The starting design was an antibody Fv set against a response regulator receiver protein from Desulfovibrio, where it sat across several loops and the adjoining helix surface.

Target sequence: MKRSILLQTGRPAVFAAFVEELERQGCAVTTVADAEACKKSVQGHAPALVVLDSASQEQAKQDVIDIMRVNALVHTAVVSDMPEDVFHDVMEGLGILASLPTSPAAEDARRVTRLLTELQA

Starting design: VH: QVQLVQSGAEVKKPGASVKVSCKAFGYTSTDNLMHWVRQAPGQGLEWVGWIHPKWGITNYAQKFQGRVTMTRDTSISTAYMELSRLRSDDTAVYYCARPPGGLYHRGLMLYWGQGTMVTVSS VL: DIQMTQSPSSVSASVGDRVTIACRASQSNVEGYNWYQQRPGKAPQLLIYAASKLHSGVPSRFSGSGSGTDFTLTINSLQPEDFATYYCQQMYANVYTFGGGTKLEIK

Modelled complex:
Amino acid sequence: MKRSILLQTGRPAVFAAFVEELERQGCAVTTVADAEACKKSVQGHAPALVVLDSASQEQAKQDVIDIMRVNALVHTAVVSDMPEDVFHDVMEGLGILASLPTSPAAEDARRVTRLLTELQA
Amino acid sequence: QVQLVQSGAEVKKPGASVKVSCKAFGYTSTDNLMHWVRQAPGQGLEWVGWIHPKWGITNYAQKFQGRVTMTRDTSISTAYMELSRLRSDDTAVYYCARPPGGLYHRGLMLYWGQGTMVTVSS
Amino acid sequence: DIQMTQSPSSVSASVGDRVTIACRASQSNVEGYNWYQQRPGKAPQLLIYAASKLHSGVPSRFSGSGSGTDFTLTINSLQPEDFATYYCQQMYANVYTFGGGTKLEIK
């Protein structure tokens, strides 16, 4: 079955390499511009993953919580400029699958698909 | 190893409320959900809802919306489920259950409390 | 609303028998399929997750299979300790639905 990935971003061009690699890995990527569209999309079809490129870290935290309220089984990845150890301290308890750099590359897409495969393996 | 220990049995009259507690031992992470599931005598399992202990976020089955309140006290690793306006058909064993630790498998009910019998009778 | 039909509601079998329990979901896009065992007077215990993966410590005589709307639990070579009630569970959009249960009795 083809994995569905939902990308919430106001900067879609930044994700071109990331999306291209996800699609090469066999994922179907849908991009939405804002949190409301993201929540509606999750409610209609549960994607394997939501990638959140939120305006701030506090907004990212709220966006993860909002997704959890819609469907707690949907995994999330969060774009962040925090060092990984700081990110984990700040976001502890939210069940975030991965943090992503502010300009995700093909290797980040491969890392994300590897993690999703490990969940299903 | 996680252990969930629930409060003792309760007998209530119709119209009253009951509050069941579930204390977690041997596990310090609060990064996953606590589910509540009930089972009427001789009947199957019925999901009541979940709470995220760290953030206090809740999600209730539609049948219980407006009558159930789930809370927690993270300082003592305890979750609570309160059911109000009790009816005789709320008579059941109430279980707390949670998934394994970590980022995955939030829907799994791996660790279960021993159950709390709530009897609603006149 | 997602509905779960679990069959049979009860089964009587002998030690050594092969027993199959079926669940059918009303929709094919459900997000998780688990099986639980409940012995009399005890809390349920996880047997199988993700339709076919055995939880750690579960004997290999248990197996799960299926996809879409139909999935099954099979016990190969029934043992006396398998006398219990079995529940399937599905998950969709924050709704966690259990099947009606199958009581397994030993003849």
């Amino acid at each position: 079955m083809k994995r569905s990935i939902l990308l919430q971003t106001g900067r879609p061009a930044v994700f071109a390499a990331f999306v291209e690699e996800l699609e090469r890995q066999g994922c179907a990527v849908t991009t939405v511009a804002d949190a409301e569209a993201c929540k509606k999309s999750v409610q209609g079809h549960a994607p394997a993953l939501v990638v959140l490129d939120s305006a701030s870290q506090e907004q990212a935290k709220q966006d993860v919580i909002d997704i959890m309220r819609v469907n707690a089984l949907v995994h999330t990845a969060v774009v962040s400029d925090m060092p990984e150890d700081v990110f984990h301290d700040v976001m502890e308890g939210l069940g975030i699958l991965a943090s992503l750099p502010t300009s995700p590359a093909a290797e980040d897409a491969r890392r994300v698909t590897r993690l999703l495969t490990e969940l299903q393996a | 190893q996680v252990q969930l220990v629930q409060s003792g049995a309760e007998v209530k009259k119709p119209g009253a409320s009951v509050k069941v507690s579930c204390k977690a031992f041997g596990y310090t992470s609060t990064d996953n959900l606590m589910h509540w599931v009930r089972q009427a005598p001789g009947q199957g399992l019925e999901w009541v809802g979940w709470i995220h202990p760290k953030w206090g976020i809740t999600n209730y089955a539609q049948k219980f919306q407006g009558r159930v309140t789930m809370t927690r006290d993270t300082s003592i690793s305890t979750a609570y489920m309160e059911l109000s306006r009790l009816r005789s058909d709320d008579t059941a064993v109430y279980y707390c259950a949670r998934p394994p630790g970590g980022l995955y498998h939030r829907g799994l009910m791996l660790y279960w409390g021993q159950g709390t019998m709530v009897t609603v009778s006149s | 609303d997602i509905q779960m039909t679990q069959s049979p509601s009860s089964v009587s079998a002998s030690v050594g028998d092969r027993v199959t329990i079926a669940c059918r979901a009303s929709q094919s896009n459900v997000e998780g399929y688990n099986w639980y065992q409940q012995r009399p007077g005890k809390a349920p215990q996880l047997l199988i997750y993700a339709a076919s993966k055995l939880h750690s410590g579960v004997p290999s005589r248990f197996s799960g299979s299926g996809s879409g709307t139909d999935f099954t639990l099979t016990i190969n070579s029934l043992q006396p300790e398998d006398f219990a009630t079995y529940y399937c569970q599905q998950m969709y959009a924050n709704v966690y639905t259990f099947g009606g249960g199958t009581k397994l009795e030993i003849k």

All structures and binding effects described here were predicted by computation, and none was measured at the bench. Numbering is sequential along each chain and follows no antibody scheme.

Heavy-chain CDR-H2 lay along the target helix bearing Lys61, Ile65, Met68 and Arg69, and all three heavy-chain CDRs reached the target loop from Glu92 to Leu97. Light-chain contacts clustered around the end of that helix and the loop that follows, at target Asn71, Ala72 and Leu73. Each replacement was made in the best design so far, the incumbent, and judged against it.

The first design, heavy-chain p.Tyr104Ile in CDR-H3, ranked about level with the start. Tyrosine had only grazed target His75, whereas isoleucine rested against target Leu119, and heavy-chain Trp55 gained a hydrogen bond to the backbone of target Glu92. These contacts brought no evident advantage, and the tyrosine stayed.

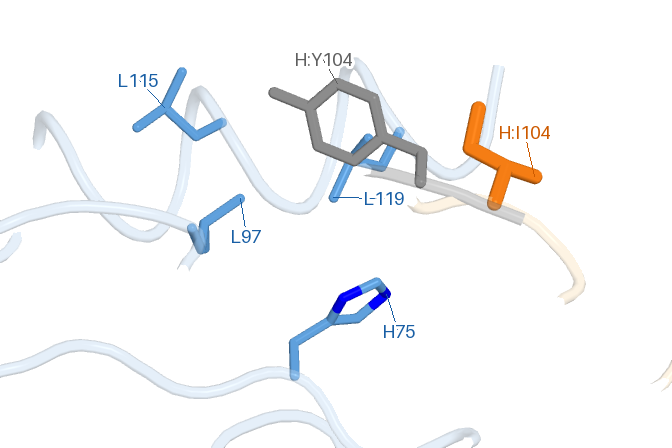
Heavy-chain p.Tyr104Ile near target His75, Leu97 and Leu119, with the old side chain in gray, the new one in orange and target residues in blue. The close-ups each come from a single predicted structure, whose polar contacts are dashed; the text goes by what most predictions agree on, which may be fewer bonds.

The predicted effect of heavy-chain p.Arg106Ile, also in CDR-H3, was negative. Arginine had lain against target Met68 and Ala72 and hydrogen-bonded to the target backbone at Ala72 and Leu94. An isoleucine side chain cannot donate such bonds, which may explain the decline, although this design could not be placed reliably.

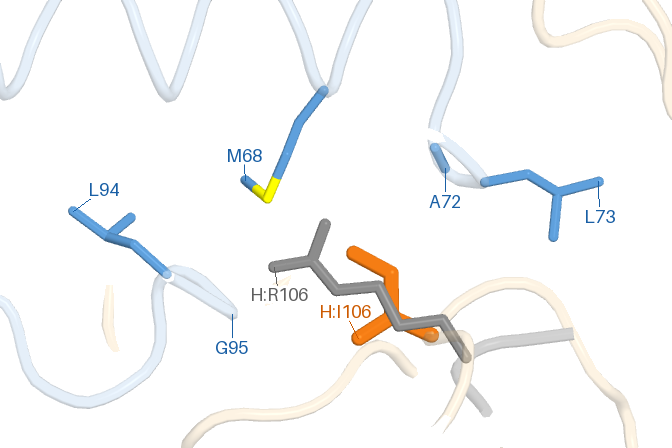
Heavy-chain p.Arg106Ile with target Met68, Ala72 and Leu94.

In CDR-H1, heavy-chain p.Asp31Gly left the ranking essentially unchanged. Contact with target Gly93 became marginal, while light-chain Glu31 picked up contact with target Leu73. The aspartate side chain seemed to contribute little, but it remained in the incumbent.

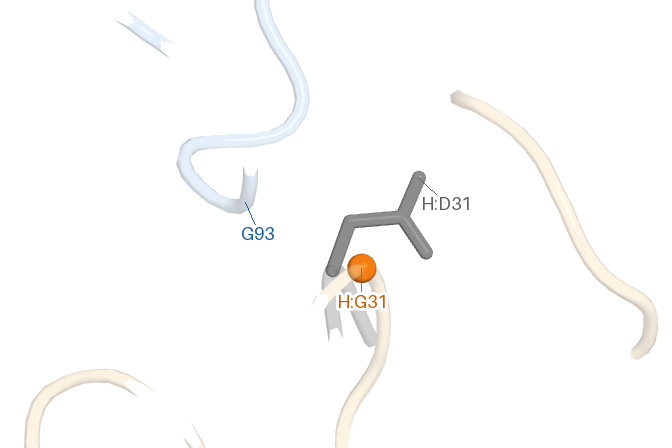
Heavy-chain p.Asp31Gly beside target Gly93.

Heavy-chain p.Tyr104Lys ranked far higher and became the incumbent. In place of the tyrosine's faint contact with target His75, lysine lay against target Leu119 and hydrogen-bonded to the backbone of target Ala121. Isoleucine had also reached that leucine without benefit, so the gain plausibly came from a long side chain ending in a charged donor. Neighbouring contacts shifted too: heavy-chain Leu33 took over packing against target Ala72 from heavy-chain Arg106, and heavy-chain Trp55 and Arg106 gained bonds to the target backbone at Gly93 and Val74, respectively.

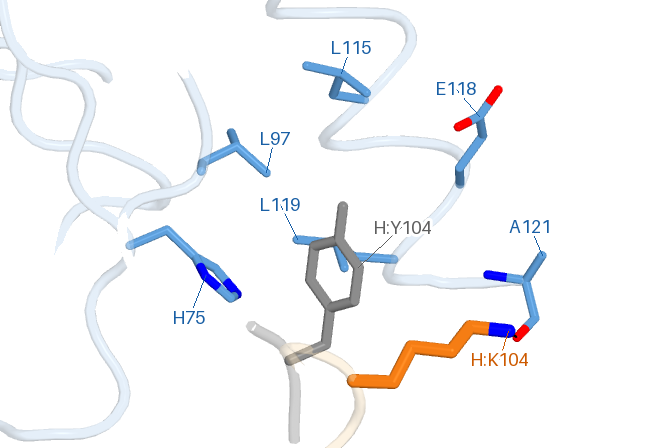
Heavy-chain p.Tyr104Lys among target His75, Leu119 and Ala121.

With light-chain p.Asn94Ala in CDR-L3, the design ranked lower. Asparagine had hydrogen-bonded to the backbone of target Met68, Arg69, Val70 and Ala72, where the helix ends. Alanine kept only the contact with target Asn71. The last turn of a helix exposes carbonyl oxygens, and the replacement probably deprived them of a partner.

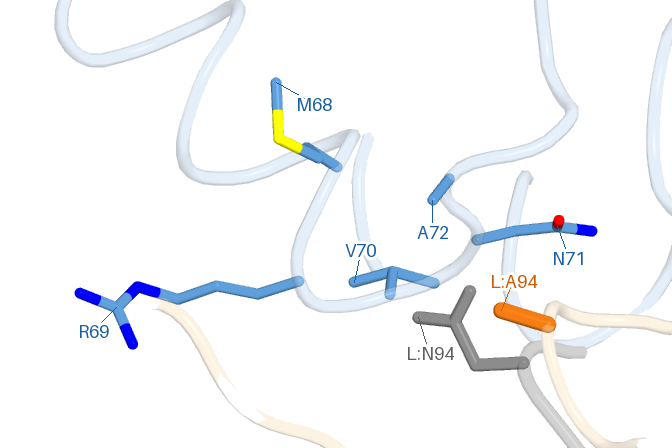
Light-chain p.Asn94Ala against target residues Met68 to Ala72.

One position earlier, light-chain p.Ala93Gln had a positive predicted effect and was carried forward. Alanine had scarcely reached target Val70 and Asn71. Glutamine extended to another target helix, lying against Gln43 and hydrogen-bonding to its backbone, while heavy-chain Trp55 gained contact with target Gly93. The longer polar side chain appeared to widen the interface.

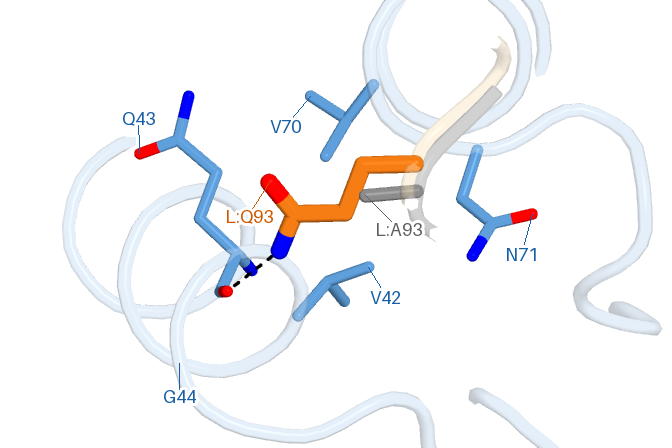
Light-chain p.Ala93Gln with target Val42, Gln43, Val70 and Asn71.

The design carrying heavy-chain p.Arg106Val ranked far lower. In the incumbent, arginine now hydrogen-bonded to target His75 and to the backbone of target Leu73. Valine offered only nonpolar contact with that leucine, and heavy-chain Leu33 lost its contact with target Ala72. A short hydrophobic group apparently could not substitute for the polar bonds.

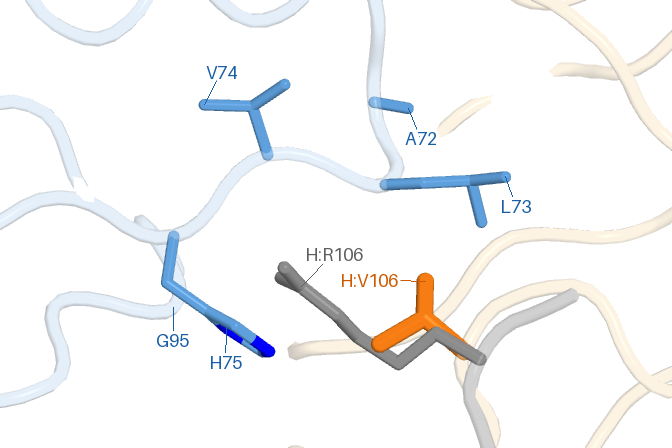
Heavy-chain p.Arg106Val near target Ala72, Leu73 and His75.

For heavy-chain p.Arg106Ser, the predicted effect was strongly negative. Serine merely brushed target Ala72 and Leu73 and reproduced none of the arginine's hydrogen bonds. Polarity alone therefore seemed insufficient, and the position probably also depended on arginine's reach or charge.

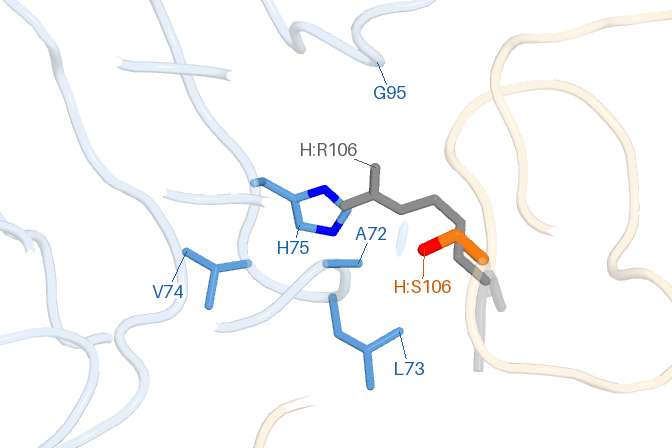
Heavy-chain p.Arg106Ser near target Ala72, Leu73 and His75.

Light-chain p.Asn94Tyr ranked far lower than the incumbent. No dependable binding geometry emerged, so the new contacts could not be read. A bulky ring may simply have been unable to take the asparagine's place against the backbone at the end of the target helix.

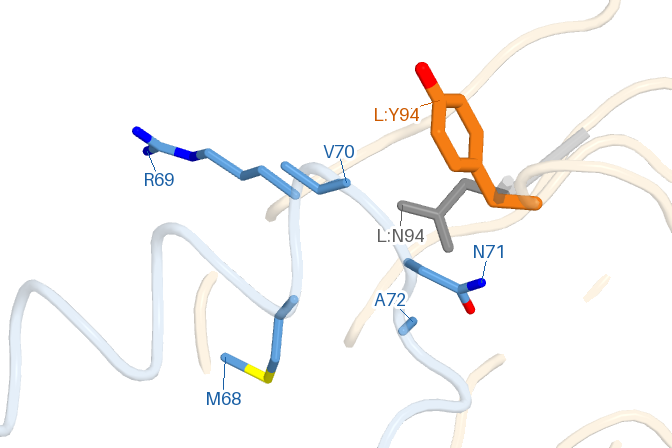
Light-chain p.Asn94Tyr with target residues Met68 to Ala72.

The replacement light-chain p.Asn94Asp had a strongly negative predicted effect. Aspartate touched target Asn71 and Ala72 and kept a backbone bond to the latter, but the bonds to target Met68, Arg69 and Val70 disappeared. Among other shifts, light-chain Gln93 no longer packed against target Gln43. Aspartate has nearly the shape of asparagine but carries a negative charge and no side-chain donor, which suggested that hydrogen-bond donation mattered here.

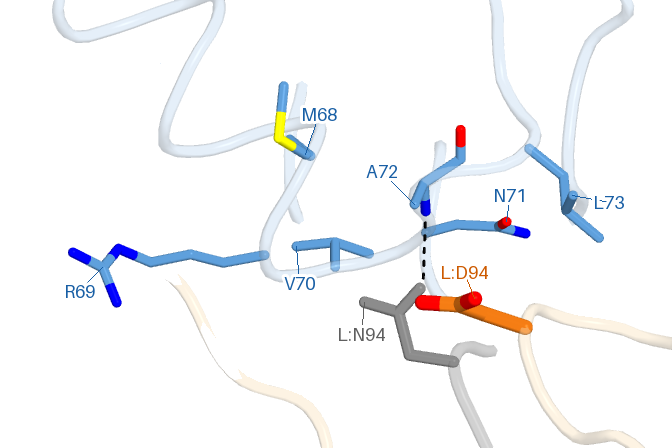
Light-chain p.Asn94Asp beside target residues Met68 to Leu73.

When light-chain p.Asn94Gln was introduced, the design ranked far lower. Its position on the target was too uncertain for contacts to explain the result. Glutamine retains the amide, so its extra methylene may have carried that group out of register with the target backbone.

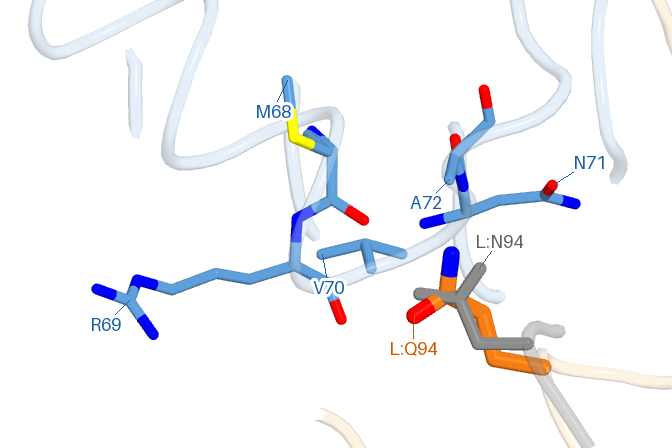
Light-chain p.Asn94Gln, laid onto the earlier design's pose, with target residues Met68 to Ala72.

Further along CDR-L3, light-chain p.Tyr96Trp ranked higher and gave the new incumbent. Tyrosine had hardly met target Leu73, whereas the larger indole packed against it, probably covering more of this hydrophobic side chain. Heavy-chain Trp50 also regained contact with target Met68, and light-chain Asn94 settled against target Val70. The design rose even though heavy-chain Trp55 and Arg106 lost their bonds to the target backbone at Gly93 and Leu73.

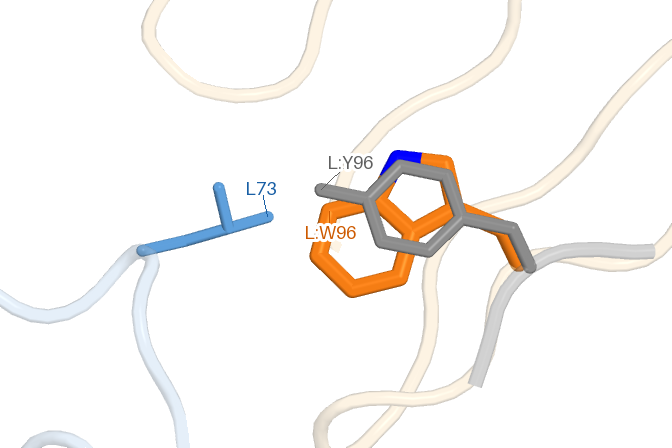
Light-chain p.Tyr96Trp beside target Leu73.

In the same loop, the predicted effect of light-chain p.Met91His was positive, and the replacement was kept. Both side chains lay against target Leu73, so that contact alone did not explain the difference. The benefit may have been indirect: heavy-chain Trp55 and Arg106 recovered the backbone bonds just lost, and the arginine also packed against target Leu73. In exchange, heavy-chain His52 lost its bond to target Gly93, and heavy-chain Trp50 and Ile57 gave up some helix contact.

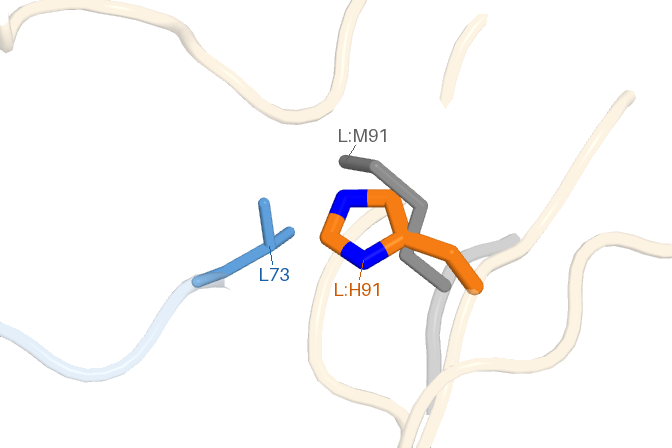
Light-chain p.Met91His beside target Leu73.

Light-chain p.Tyr92Gln was about neutral in its predicted effect and was not adopted. Tyrosine had skimmed target Gln43 and Gly44, and glutamine made no consistent contact with the target, as might be expected at the margin of an interface.

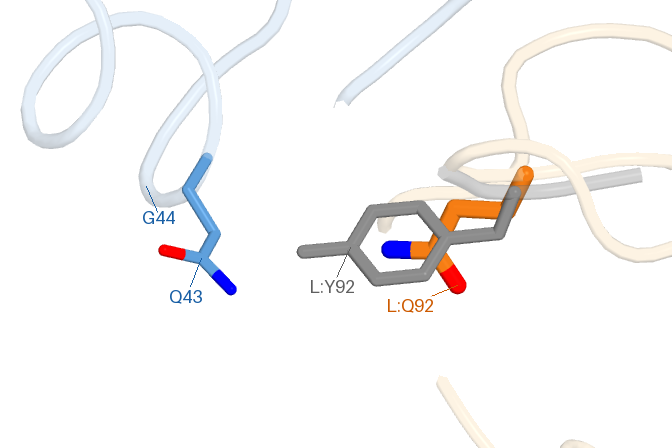
Light-chain p.Tyr92Gln with target Gln43 and Gly44.

The design with heavy-chain p.Leu33Tyr in CDR-H1 ranked far lower. Leucine had rested on target Ala72; tyrosine kept that contact, added a bond to the same residue's backbone and reached target Met68. Several CDR-H2 contacts returned as well, while heavy-chain Arg106 stopped packing against target Leu73. The contacts did not readily account for so large a fall. The ring may have crowded the site, and a richer set of contacts was evidently no guarantee of a higher rank.

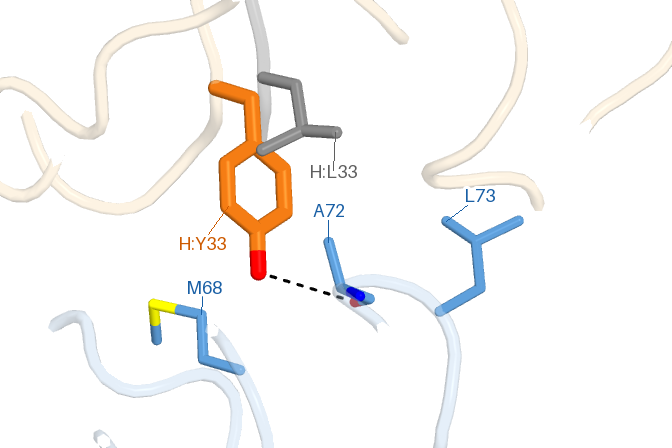
Heavy-chain p.Leu33Tyr among target Met68, Ala72 and Leu73.

Light-chain p.Asn94Gln, now made in the updated incumbent, had a strongly negative predicted effect. This time the contacts could be read. Glutamine hydrogen-bonded to target Asn71 and the backbone of target Ala72, but lacked the asparagine's bonds to target Met68, Arg69 and Val70. Light-chain Glu31 lost its bond to target Asn71, and light-chain Gln93 lost contacts with target Val42 and Gln43. The longer amide seemed both to miss the helix end and to disturb its neighbours.

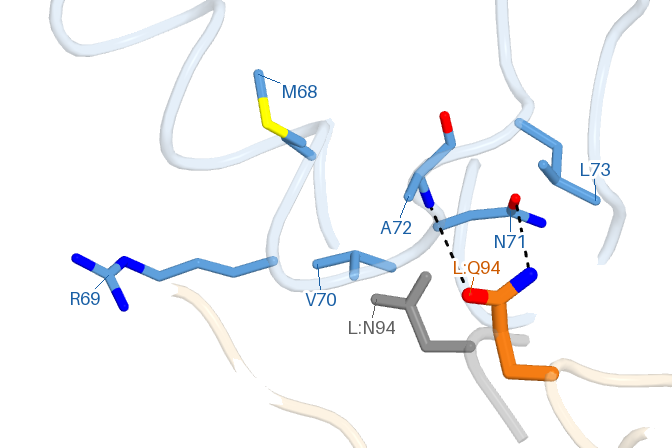
Light-chain p.Asn94Gln against target residues Met68 to Leu73.

With light-chain p.Asn94Met, the design ranked far lower. Methionine lay across target Asn71, Ala72 and Leu73 but made none of the asparagine's backbone bonds, and light-chain Glu31 and Gln93 lost their bonds to target Asn71 and Val42, respectively. Broader nonpolar contact apparently did not compensate for the polar network.

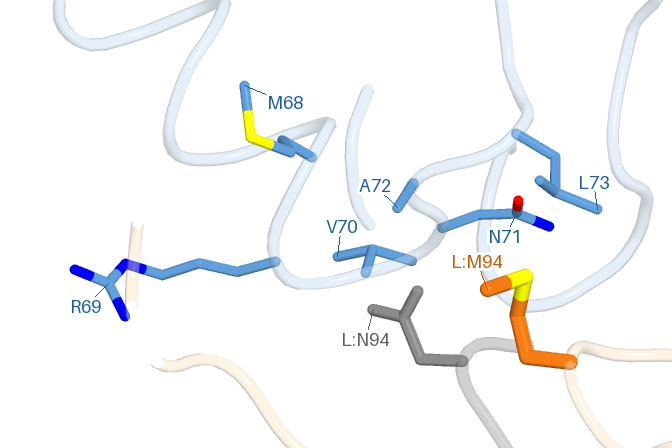
Light-chain p.Asn94Met against target residues Met68 to Leu73.

The best design overall combined heavy-chain p.Tyr104Lys with light-chain p.Met91His, p.Ala93Gln and p.Tyr96Trp. It ranked far higher than the start, and its interface was predicted with confidence.

Final design: VH: QVQLVQSGAEVKKPGASVKVSCKAFGYTSTDNLMHWVRQAPGQGLEWVGWIHPKWGITNYAQKFQGRVTMTRDTSISTAYMELSRLRSDDTAVYYCARPPGGLKHRGLMLYWGQGTMVTVSS VL: DIQMTQSPSSVSASVGDRVTIACRASQSNVEGYNWYQQRPGKAPQLLIYAASKLHSGVPSRFSGSGSGTDFTLTINSLQPEDFATYYCQQHYQNVWTFGGGTKLEIK

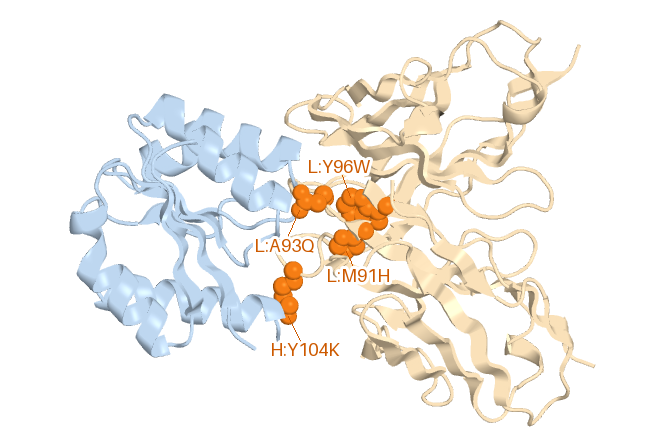
The whole final complex, with the target in pale blue, the binder in pale orange and the side chains that differ from the start as orange spheres.

Taken together, the predictions favored a binder that placed hydrogen-bond donors accurately against the target's exposed backbone. Light-chain Asn94, at the helix end from target Met68 to Ala72, outranked every alternative tried, whether smaller, longer, acidic or aromatic. Heavy-chain Arg106, reaching target Leu73 and His75, was likewise preferred to isoleucine, valine and serine. Lysine was favored at heavy-chain position 104, where it spanned target Leu119 and Ala121, and glutamine at light-chain position 93, where it met target Val42 and Gln43.

Around target Leu73, the predictions favored rings: tryptophan at light-chain position 96 and histidine at light-chain position 91. Heavy-chain position 31 and light-chain position 92 each tolerated the replacement tried, while the CDR-H2 residues along the target helix were never varied. The changes to avoid, on these predictions, were replacing light-chain Asn94, even with a close chemical relative, putting a short uncharged residue in place of heavy-chain Arg106, and enlarging heavy-chain Leu33 to tyrosine beside target Ala72.